A tyrosine beside a patch of leucines marks this site on a transcriptional regulator from Hyphomicrobiales, the target of a helical minibinder of 94 residues. All structures and binding outcomes described here are computed predictions, with no measurements behind them.

Target sequence: MGQFDRTLEYIDQLQHAGTAAAVCEKLLGITSDFGLTALMAGTVPQPGTPSGQQKQHVLLCDWPVEWLERYVARNYVDHDPVVSHMKQLQAPFQWREAAQGISFDKSSDEVMGDAGAFKLRDGLAFPLITLDGQIVMVSLGGEAVQLSGAEFGLVSLVSTYAVGRAMQIHTMATSTIDHIELTPRERECLQWAAVGKSEWEISQILGISEHTSEKHLLNAKSKLGAVNRVQAVAEAIRRGYIS

Starting binder: MSKGFQKEIAVIDAIIAKRNKKALKKLAGFLDLLIGQAIRHLRAIAKERAEAGEEDKELLDRIFANVGEYLEMLEQKSDEVDRLIDELEAEEKQ

Backbone model:
């Protein structure tokens, strides 16, 4: 009961925090009492996404830098049982629930074993939807995670609110254009541009004029606040408009 | 009540069982924040679904249903908490 009273006092602070970083700091201040000391929130890249592009899917991260580097370099997102379980389950769960097939899957065993070497042995995971419609996978982890049923319920409620609040602040701070203004055609043009298609090639693929494809790419670049095509593609990927 | 939220329900029920008016008022405020957030999420899902391909629509429908169940649970508990606060205030006036 004392931890819940303390958590309720933190809720007011979470509501009034002015930055996503401050919200996440206060959340981890609460969850550390239960052994949850690290946070990752991000979108899931398409299978086979190059390492250099995978980090653009990270929205909030408090992982050891070496763990993030290894996770990306080895494409662990493609074999992470927490990620796989989250795609099928739309409610909060403990990591150990996702790992129930580990004894028969070497790739999943490797991910969980390496996470354990970075003191990430168990945790809580759940999906969120941002205001601009992105599906974000949230994971909180630590070494000595101890959650009773009531503590799980408390942490689940607080984490869902706090991460959702942090994402709301982040989205509002980074762009007024990313959710409402990027049209379906602009997304389509950027998606083909991301795989190296020229304006002419895009025009042939989409059945529009080259001038129109160029116009869509210029509009998308302007809406994303980018100074060039490469930055526009990177920003669109980061915000989940394209993959 | 969805079985996917039984642990969340259990913590709310434990607070309700204490019948502490100060804690209940804080819980009521927190439930209101969660309800507002859930409603915004449902709105965002519905908007994204309108533009989605058929495979994505199925995923978005599952997520919508889950957030909808979460919202129903939150609303039911919010009503329960509000009623208990009213009861406790009435008892104090006697």
């Amino acid at each position: 009961m004392g931890q819940f009273d303390r958590t309720l006092e933190y809720i007011d602070q979470l509501q009034h925090a002015g930055t996503a970083a401050a919200v996440c700091e206060k959340l981890l201040g609460i969850t550390s009492d239960f052994g949850l000391t690290a946070l990752m929130a991000g979108t899931v890249p398409q299978p086979g996404t190059p390492s250099g592009q995978q980090k653009q899917h990270v929205l909030l991260c408090d992982w050891p830098v070496e763990w993030l580097e290894r996770y990306v370099a080895r494409n662990y997102v493609d074999h992470d049982p927490v990620v796989s379980h989250m795609k099928q389950l739309q409610a909060p769960f403990q990591w150990r629930e996702a790992a129930q097939g580990i004894s028969f899957d070497k790739s999943s065993d490797e991910v969980m074993g390496d996470a354990g070497a970075f003191k990430l042995r168990d945790g809580l995971a759940f999906p969120l939807i941002t205001l601009d419609g992105q599906i974000v996978m949230v994971s909180l982890g630590g070494e000595a995670v101890q959650l009773s049923g009531a503590e799980f319920g408390l942490v689940s409620l607080v984490s869902t609110y706090a991460v959702g609040r942090a994402m709301q602040i982040h989205t509002m701070a980074t762009s007024t254009i990313d959710h409402i203004e990027l049209t379906p055609r602009e997304r389509e043009c950027l998606q083909w541009a991301a795989v190296g298609k020229s304006e002419w090639e895009i025009s042939q693929i989409l059945g529009i004029s080259e001038h129109t494809s160029e116009k869509h790419l210029l509009n998308a670049k302007s809406k994303l606040g980018a100074v060039n095509r490469v930055q526009a593609v990177a920003e669109a990927i980061r915000r989940g408009y394209i993959s | 009540m969805s079985k996917g939220f039984q642990k969340e329900i259990a913590v709310i029920d434990a607070i309700i069982a204490k019948r502490n008016k100060k804690a209940l008022k804080k819980l009521a405020g927190f439930l209101d924040l969660l309800i507002g957030q859930a409603i915004r999420h449902l709105r965002a899902i519905a908007k994204e679904r309108a533009e989605a391909g058929e495979e994505d629509k199925e995923l978005l429908d599952r997520i919508f249903a889950n957030v909808g169940e979460y919202l129903e649970m939150l609303e039911q508990k919010s009503d329960e908490v509000d009623r208990l606060i009213d009861e406790l205030e009435a008892e104090e006036k006697q």

## Mutant 1: A23R

Binder residue A23, on helix 2, grazed the target's L8. Arginine left predicted binding about the same. It formed a salt bridge with target D5, but binder R40 lost contact with target L131, perhaps offsetting that. The starting sequence remained the working design.

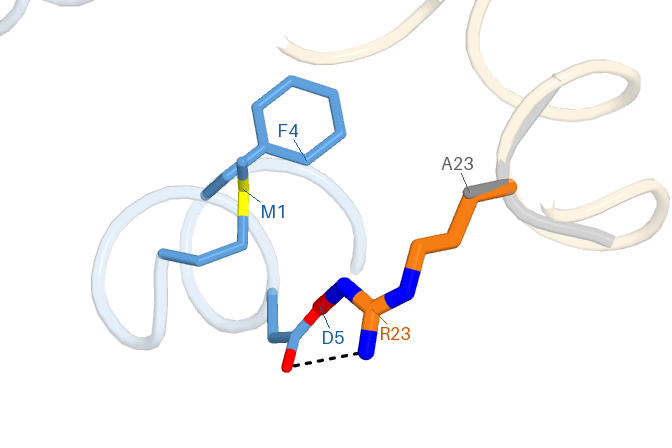
A23R near target M1, F4 and D5, with the old binder overlaid on the new pose (old side chain gray, new one orange, target residues blue). The close-ups each come from a single predicted structure, whose polar contacts are dashed; the text goes by what most predictions agree on, which may be fewer bonds.

## Mutant 2: E48A and R62E

E48 on helix 2 brushed target D132 and G133, while R62 on helix 3 just reached target K87. The model saw no real difference, and the pair was dropped. A48 settled against G133 and E62 skimmed target Q90, suggesting that both positions were peripheral.

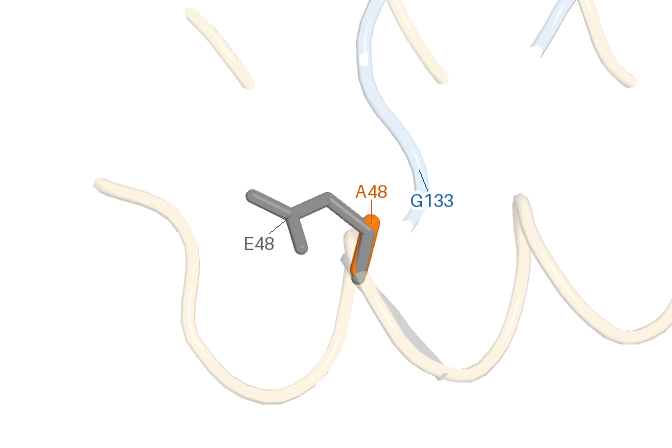
E48A beside target G133, with the old binder overlaid on the new pose.

## Mutant 3: Q37F

Q37 on helix 2 lay against target Y161 and hydrogen-bonded to its backbone. Phenylalanine brought a large predicted gain and entered the working design. The ring met target L128, T160 and G164, and the binder shifted, bringing its K3 to target L89 and its F5 to target A91 and P92. Some contacts with target L154, L157 and V158 were lost. The benefit may have owed as much to this reseating as to the ring itself.

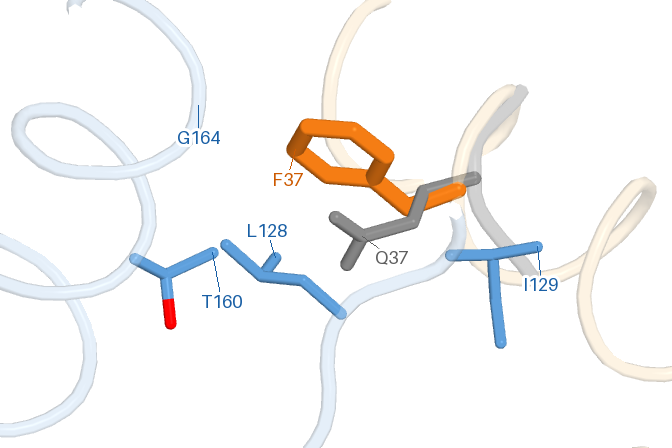
Q37F among target L128, I129, T160 and G164, with the old binder overlaid on the new pose.

## Mutant 4: K7H and R40V

K7 on helix 1 rested on target G149 and F152, and R40 on helix 2 lay along target I129, hydrogen-bonding to its backbone. This mutant was far less likely to bind, by the model, and could not be placed reliably. Valine's side chain cannot make that hydrogen bond, though either substitution could have been responsible.

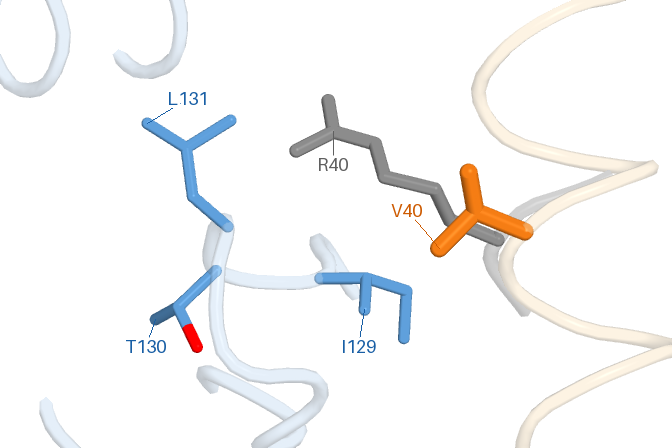
R40V near target I129, T130 and L131, with the mutant overlaid on the earlier pose.

## Mutant 5: D82Y

D82 on helix 3 formed a salt bridge with target K215. Tyrosine was predicted to diminish binding sharply. It touched K215 and neighboring H216, while binder F37 lost target L128 and T160. Aromatic contact apparently could not replace the charge pair.

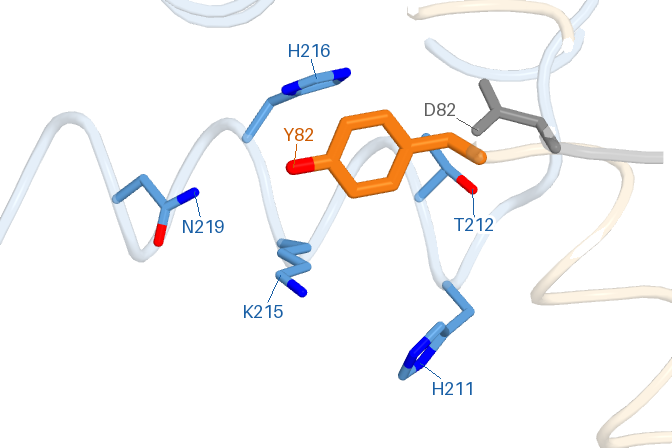
D82Y near target H211, T212, K215, H216 and N219.

## Mutant 6: I15T

I15 on helix 1 nestled against target F4 and L8. A large predicted loss followed, with no dependable model of the complex. Threonine is branched like isoleucine but smaller and polar, probably a poor match for these hydrophobic partners.

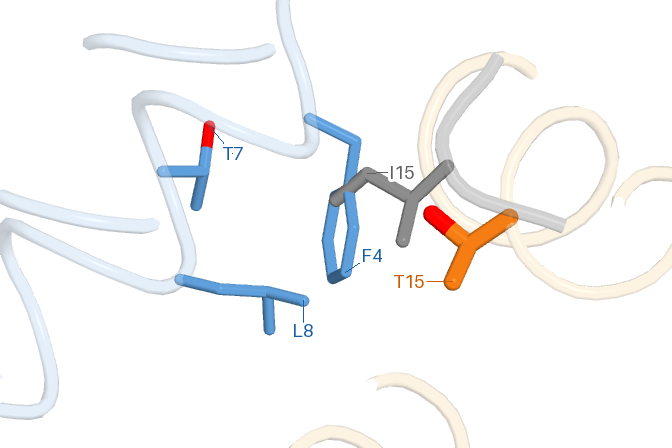
I15T beside target F4, T7 and L8.

## Mutant 7: F37W

The working design's F37 sat among target L128, T160 and G164. With tryptophan, the model made binding far less likely and left the binder's placement uncertain. The larger double ring may not have fitted so close to the target helix.

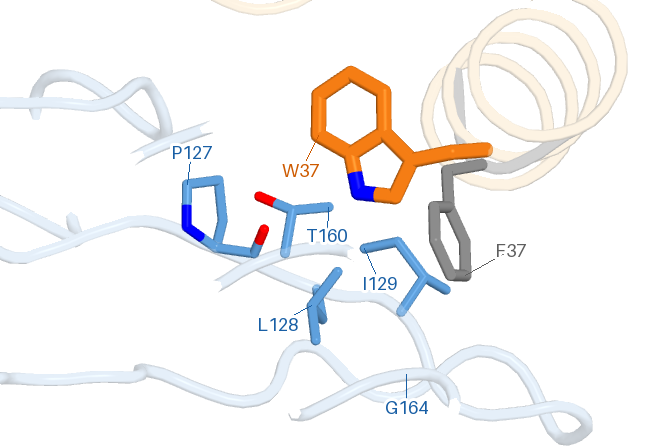
F37W near target L128, I129, T160 and G164, with the mutant overlaid on the earlier pose.

## Mutant 8: I15S

Serine replaced the helix 1 isoleucine that covered target F4 and L8. The predicted loss was large, and no trustworthy arrangement emerged. Together with the threonine result, this suggested a need for nonpolar bulk at position 15.

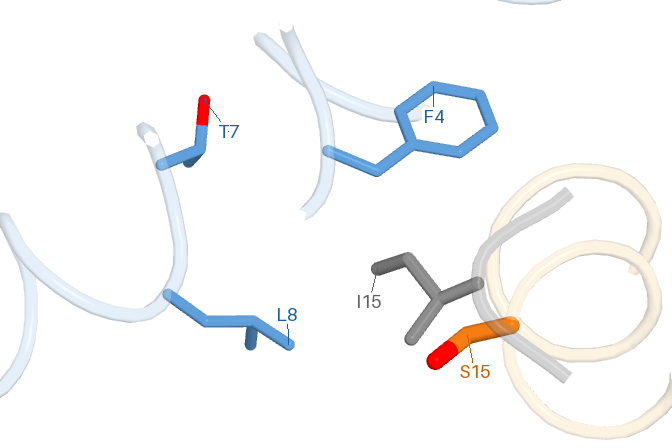
I15S beside target F4, T7 and L8.

## Mutant 9: H41E

H41 on helix 2 hydrogen-bonded to target Q90 and also lay against target P127 and I129. Glutamate greatly diminished predicted binding, leaving the new contacts unresolved. It plausibly lost the ring's fit while putting a charge in a partly nonpolar spot.

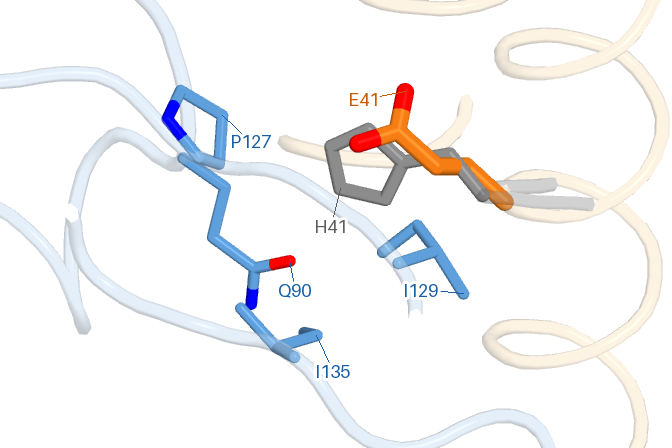
H41E near target Q90, P127, I129 and I135, with the mutant overlaid on the earlier pose.

## Mutant 10: I39D

I39 on helix 2 had no consistent partner on the target. Predicted binding hardly moved, and the substitution was not kept. D39 touched target P184 and formed a salt bridge with target R187. The cost of stripping water from the charges may have cancelled their attraction.

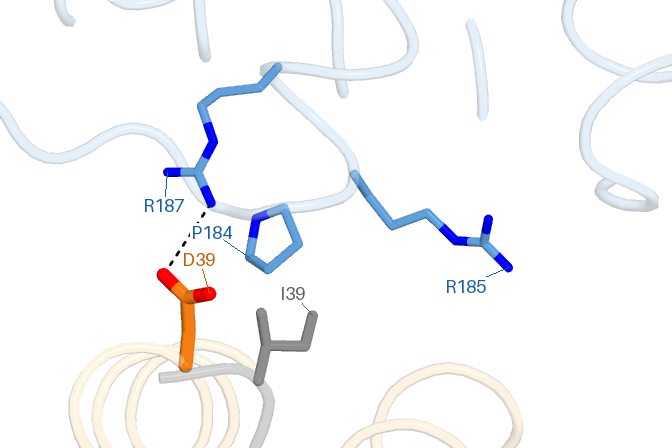
I39D beside target P184, R185 and R187.

## Mutant 11: G4Y and H41Q

G4 on helix 1 lightly touched target A91 and P92, while H41 engaged target Q90, P127 and I129. Together the substitutions gave a large predicted loss. The binder shifted, with Y4 against target L89 and A91, and Q41 only skimming target L128 and I129. Losing the bond to Q90 or adding bulk at position 4 could each have contributed.

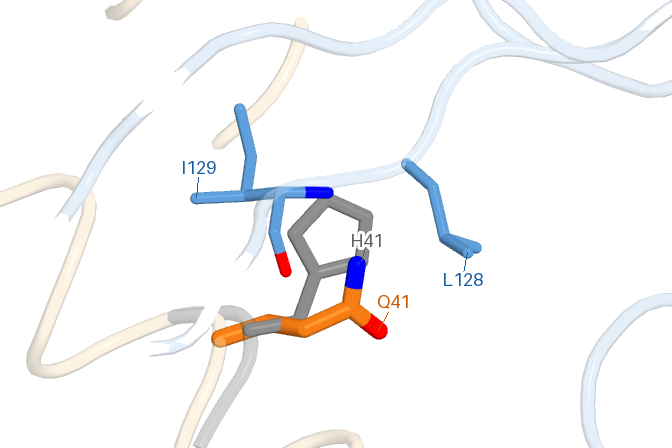
H41Q near target L128 and I129, with the old binder overlaid on the new pose.

## Mutant 12: G4D and D32Q

Both original residues made only glancing contact, G4 with target A91 and P92, and D32 on helix 2 with target N219. By the model, the mutant was much less likely to bind. It had no reliable placement, and such faint original contacts did not explain the loss.

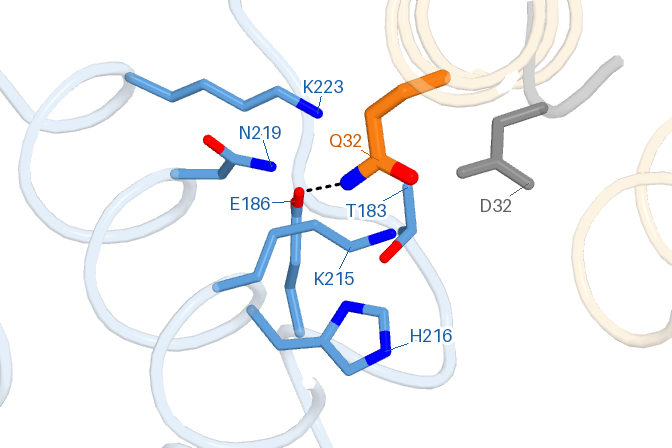
D32Q near target T183, E186, K215, H216, N219 and K223.

## Mutant 13: I63W

I63 on helix 3 leaned on target Q88 and Q90. Tryptophan produced a steep predicted loss. It reached target Q90 and I135, but binder H41 lost both its hydrogen bond and its packing with Q90. The bulky ring probably disrupted that neighboring interaction.

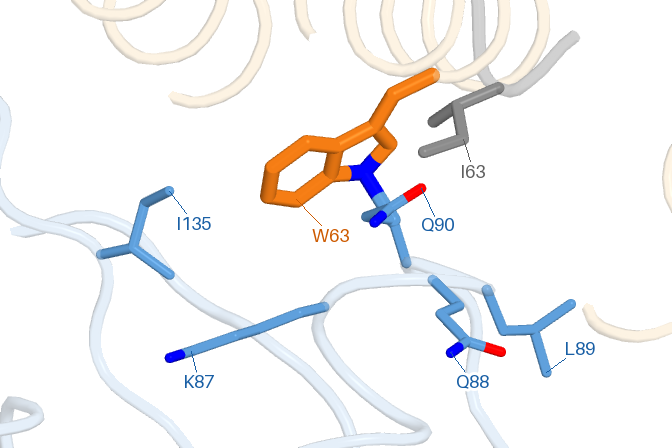
I63W among target K87, Q88, L89, Q90 and I135.

## Mutant 14: H41I and D79G

H41 was bonded to target Q90, whereas D79 on helix 3 had no lasting target contact. The pair was predicted to diminish binding severely, and the complex could not be modelled with confidence. Isoleucine lacks histidine's polar atoms and glycine tends to destabilize helices, so either might have mattered.

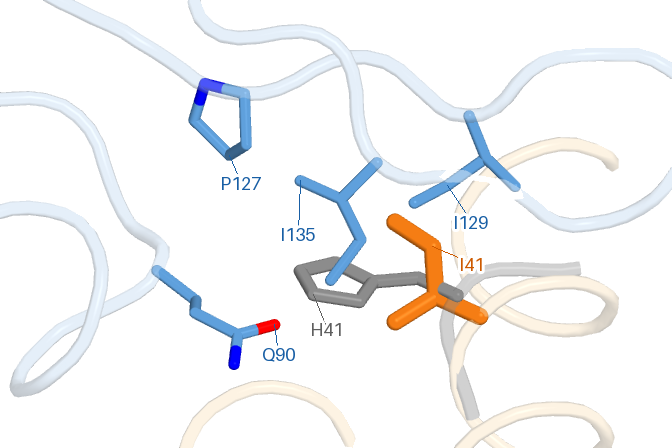
H41I near target Q90, P127, I129 and I135, with the mutant overlaid on the earlier pose.

## Mutant 15: G4W and D32W

Tryptophans replaced G4, at the edge of target A91 and P92, and D32, just within reach of target N219. The result was a large predicted loss with no settled binding geometry. Crowding was possible, but neither position was ever changed alone.

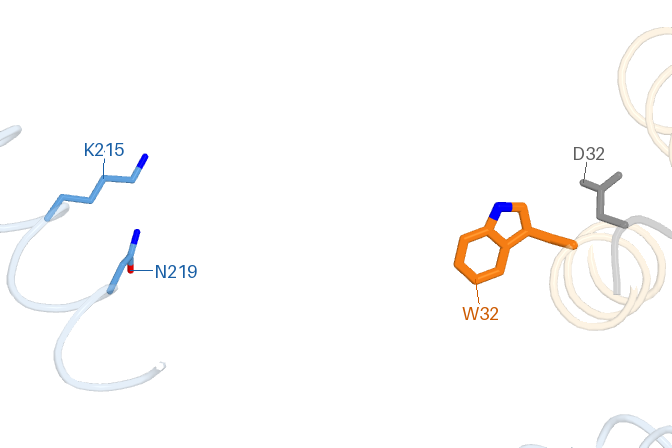
D32W beside target K215 and N219.

## Mutant 16: K7E

This substitution reversed the charge of K7, which lay on target G149 and F152. It was predicted to boost binding and joined F37 in the working design. E7 kept the same partners, while binder K3 lost target L89, so the contacts did not explain the gain. A negative charge near the start of helix 1 may have stabilized that helix.

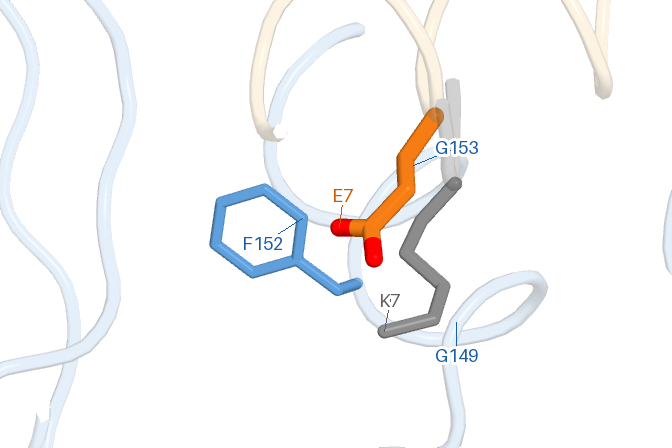
K7E beside target G149, F152 and G153.

## Mutant 17: A23R and F37Q

In the working design, A23 grazed target L8 and F37 now rested only on target T160. The pair gave a clear predicted gain and was kept. R23 lay against target D5 and L8, forming a salt bridge with D5. The restored Q37 touched target L128 and hydrogen-bonded to the backbone of I129, rather than that of Y161 as at the start. Binder A44 also reached target I135. Glutamine may have suited the shifted binder better than the original arrangement, but neither substitution was tested alone in this background.

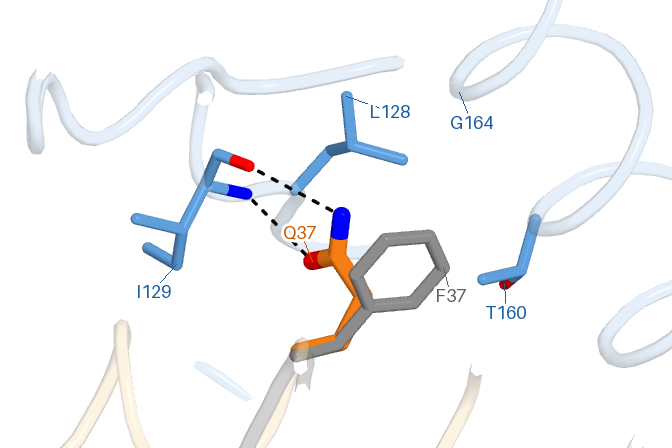
F37Q among target L128, I129, T160 and G164.

## The final design

Mutant 17 was the best overall, with a large predicted gain over the start. Because position 37 returned to glutamine, its only net substitutions were K7E and A23R.

Final binder: MSKGFQEEIAVIDAIIAKRNKKRLKKLAGFLDLLIGQAIRHLRAIAKERAEAGEEDKELLDRIFANVGEYLEMLEQKSDEVDRLIDELEAEEKQ

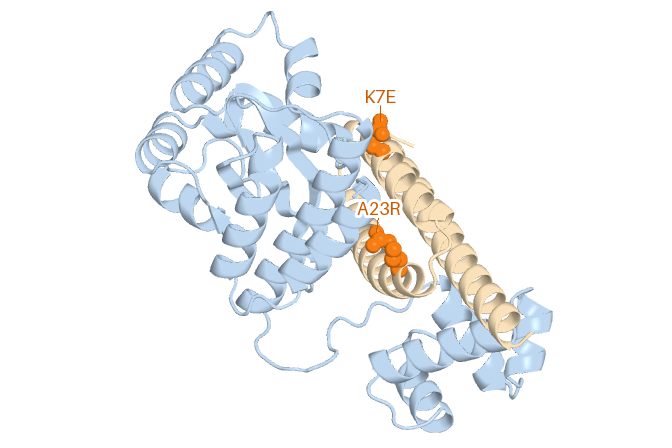
The final complex, with the target pale blue, the binder pale orange and side chains that differ from the start as orange spheres.

## What this target wants

The predictions favor a hydrophobic face bordered by well-placed polar groups. Single substitutions gave the clearest support for nonpolar bulk at binder position 15 against target L8, histidine at 41 bonding to target Q90, a moderately sized aliphatic residue at 63, and an acid at 82 paired with target K215. Glutamate was preferred to lysine at 7.

Arginine at 23, facing target D5, and glutamine at 37, bonding to the target's I129 backbone, were favored as a pair, although phenylalanine at 37 did better in the starting background. Binder R40 bonded to the same backbone, while binder V11, F30, L33 and L34 covered the patch around target L157 and Y161. None of these last positions was tested individually.

The predictions argue against small polar residues at 15, tryptophan at 37 or 63, glutamate at 41 and tyrosine at 82. Every mutant that replaced G4 or H41 fared much worse, though G4 was only changed alongside another residue. An added salt bridge at the rim was not enough by itself to improve predicted binding.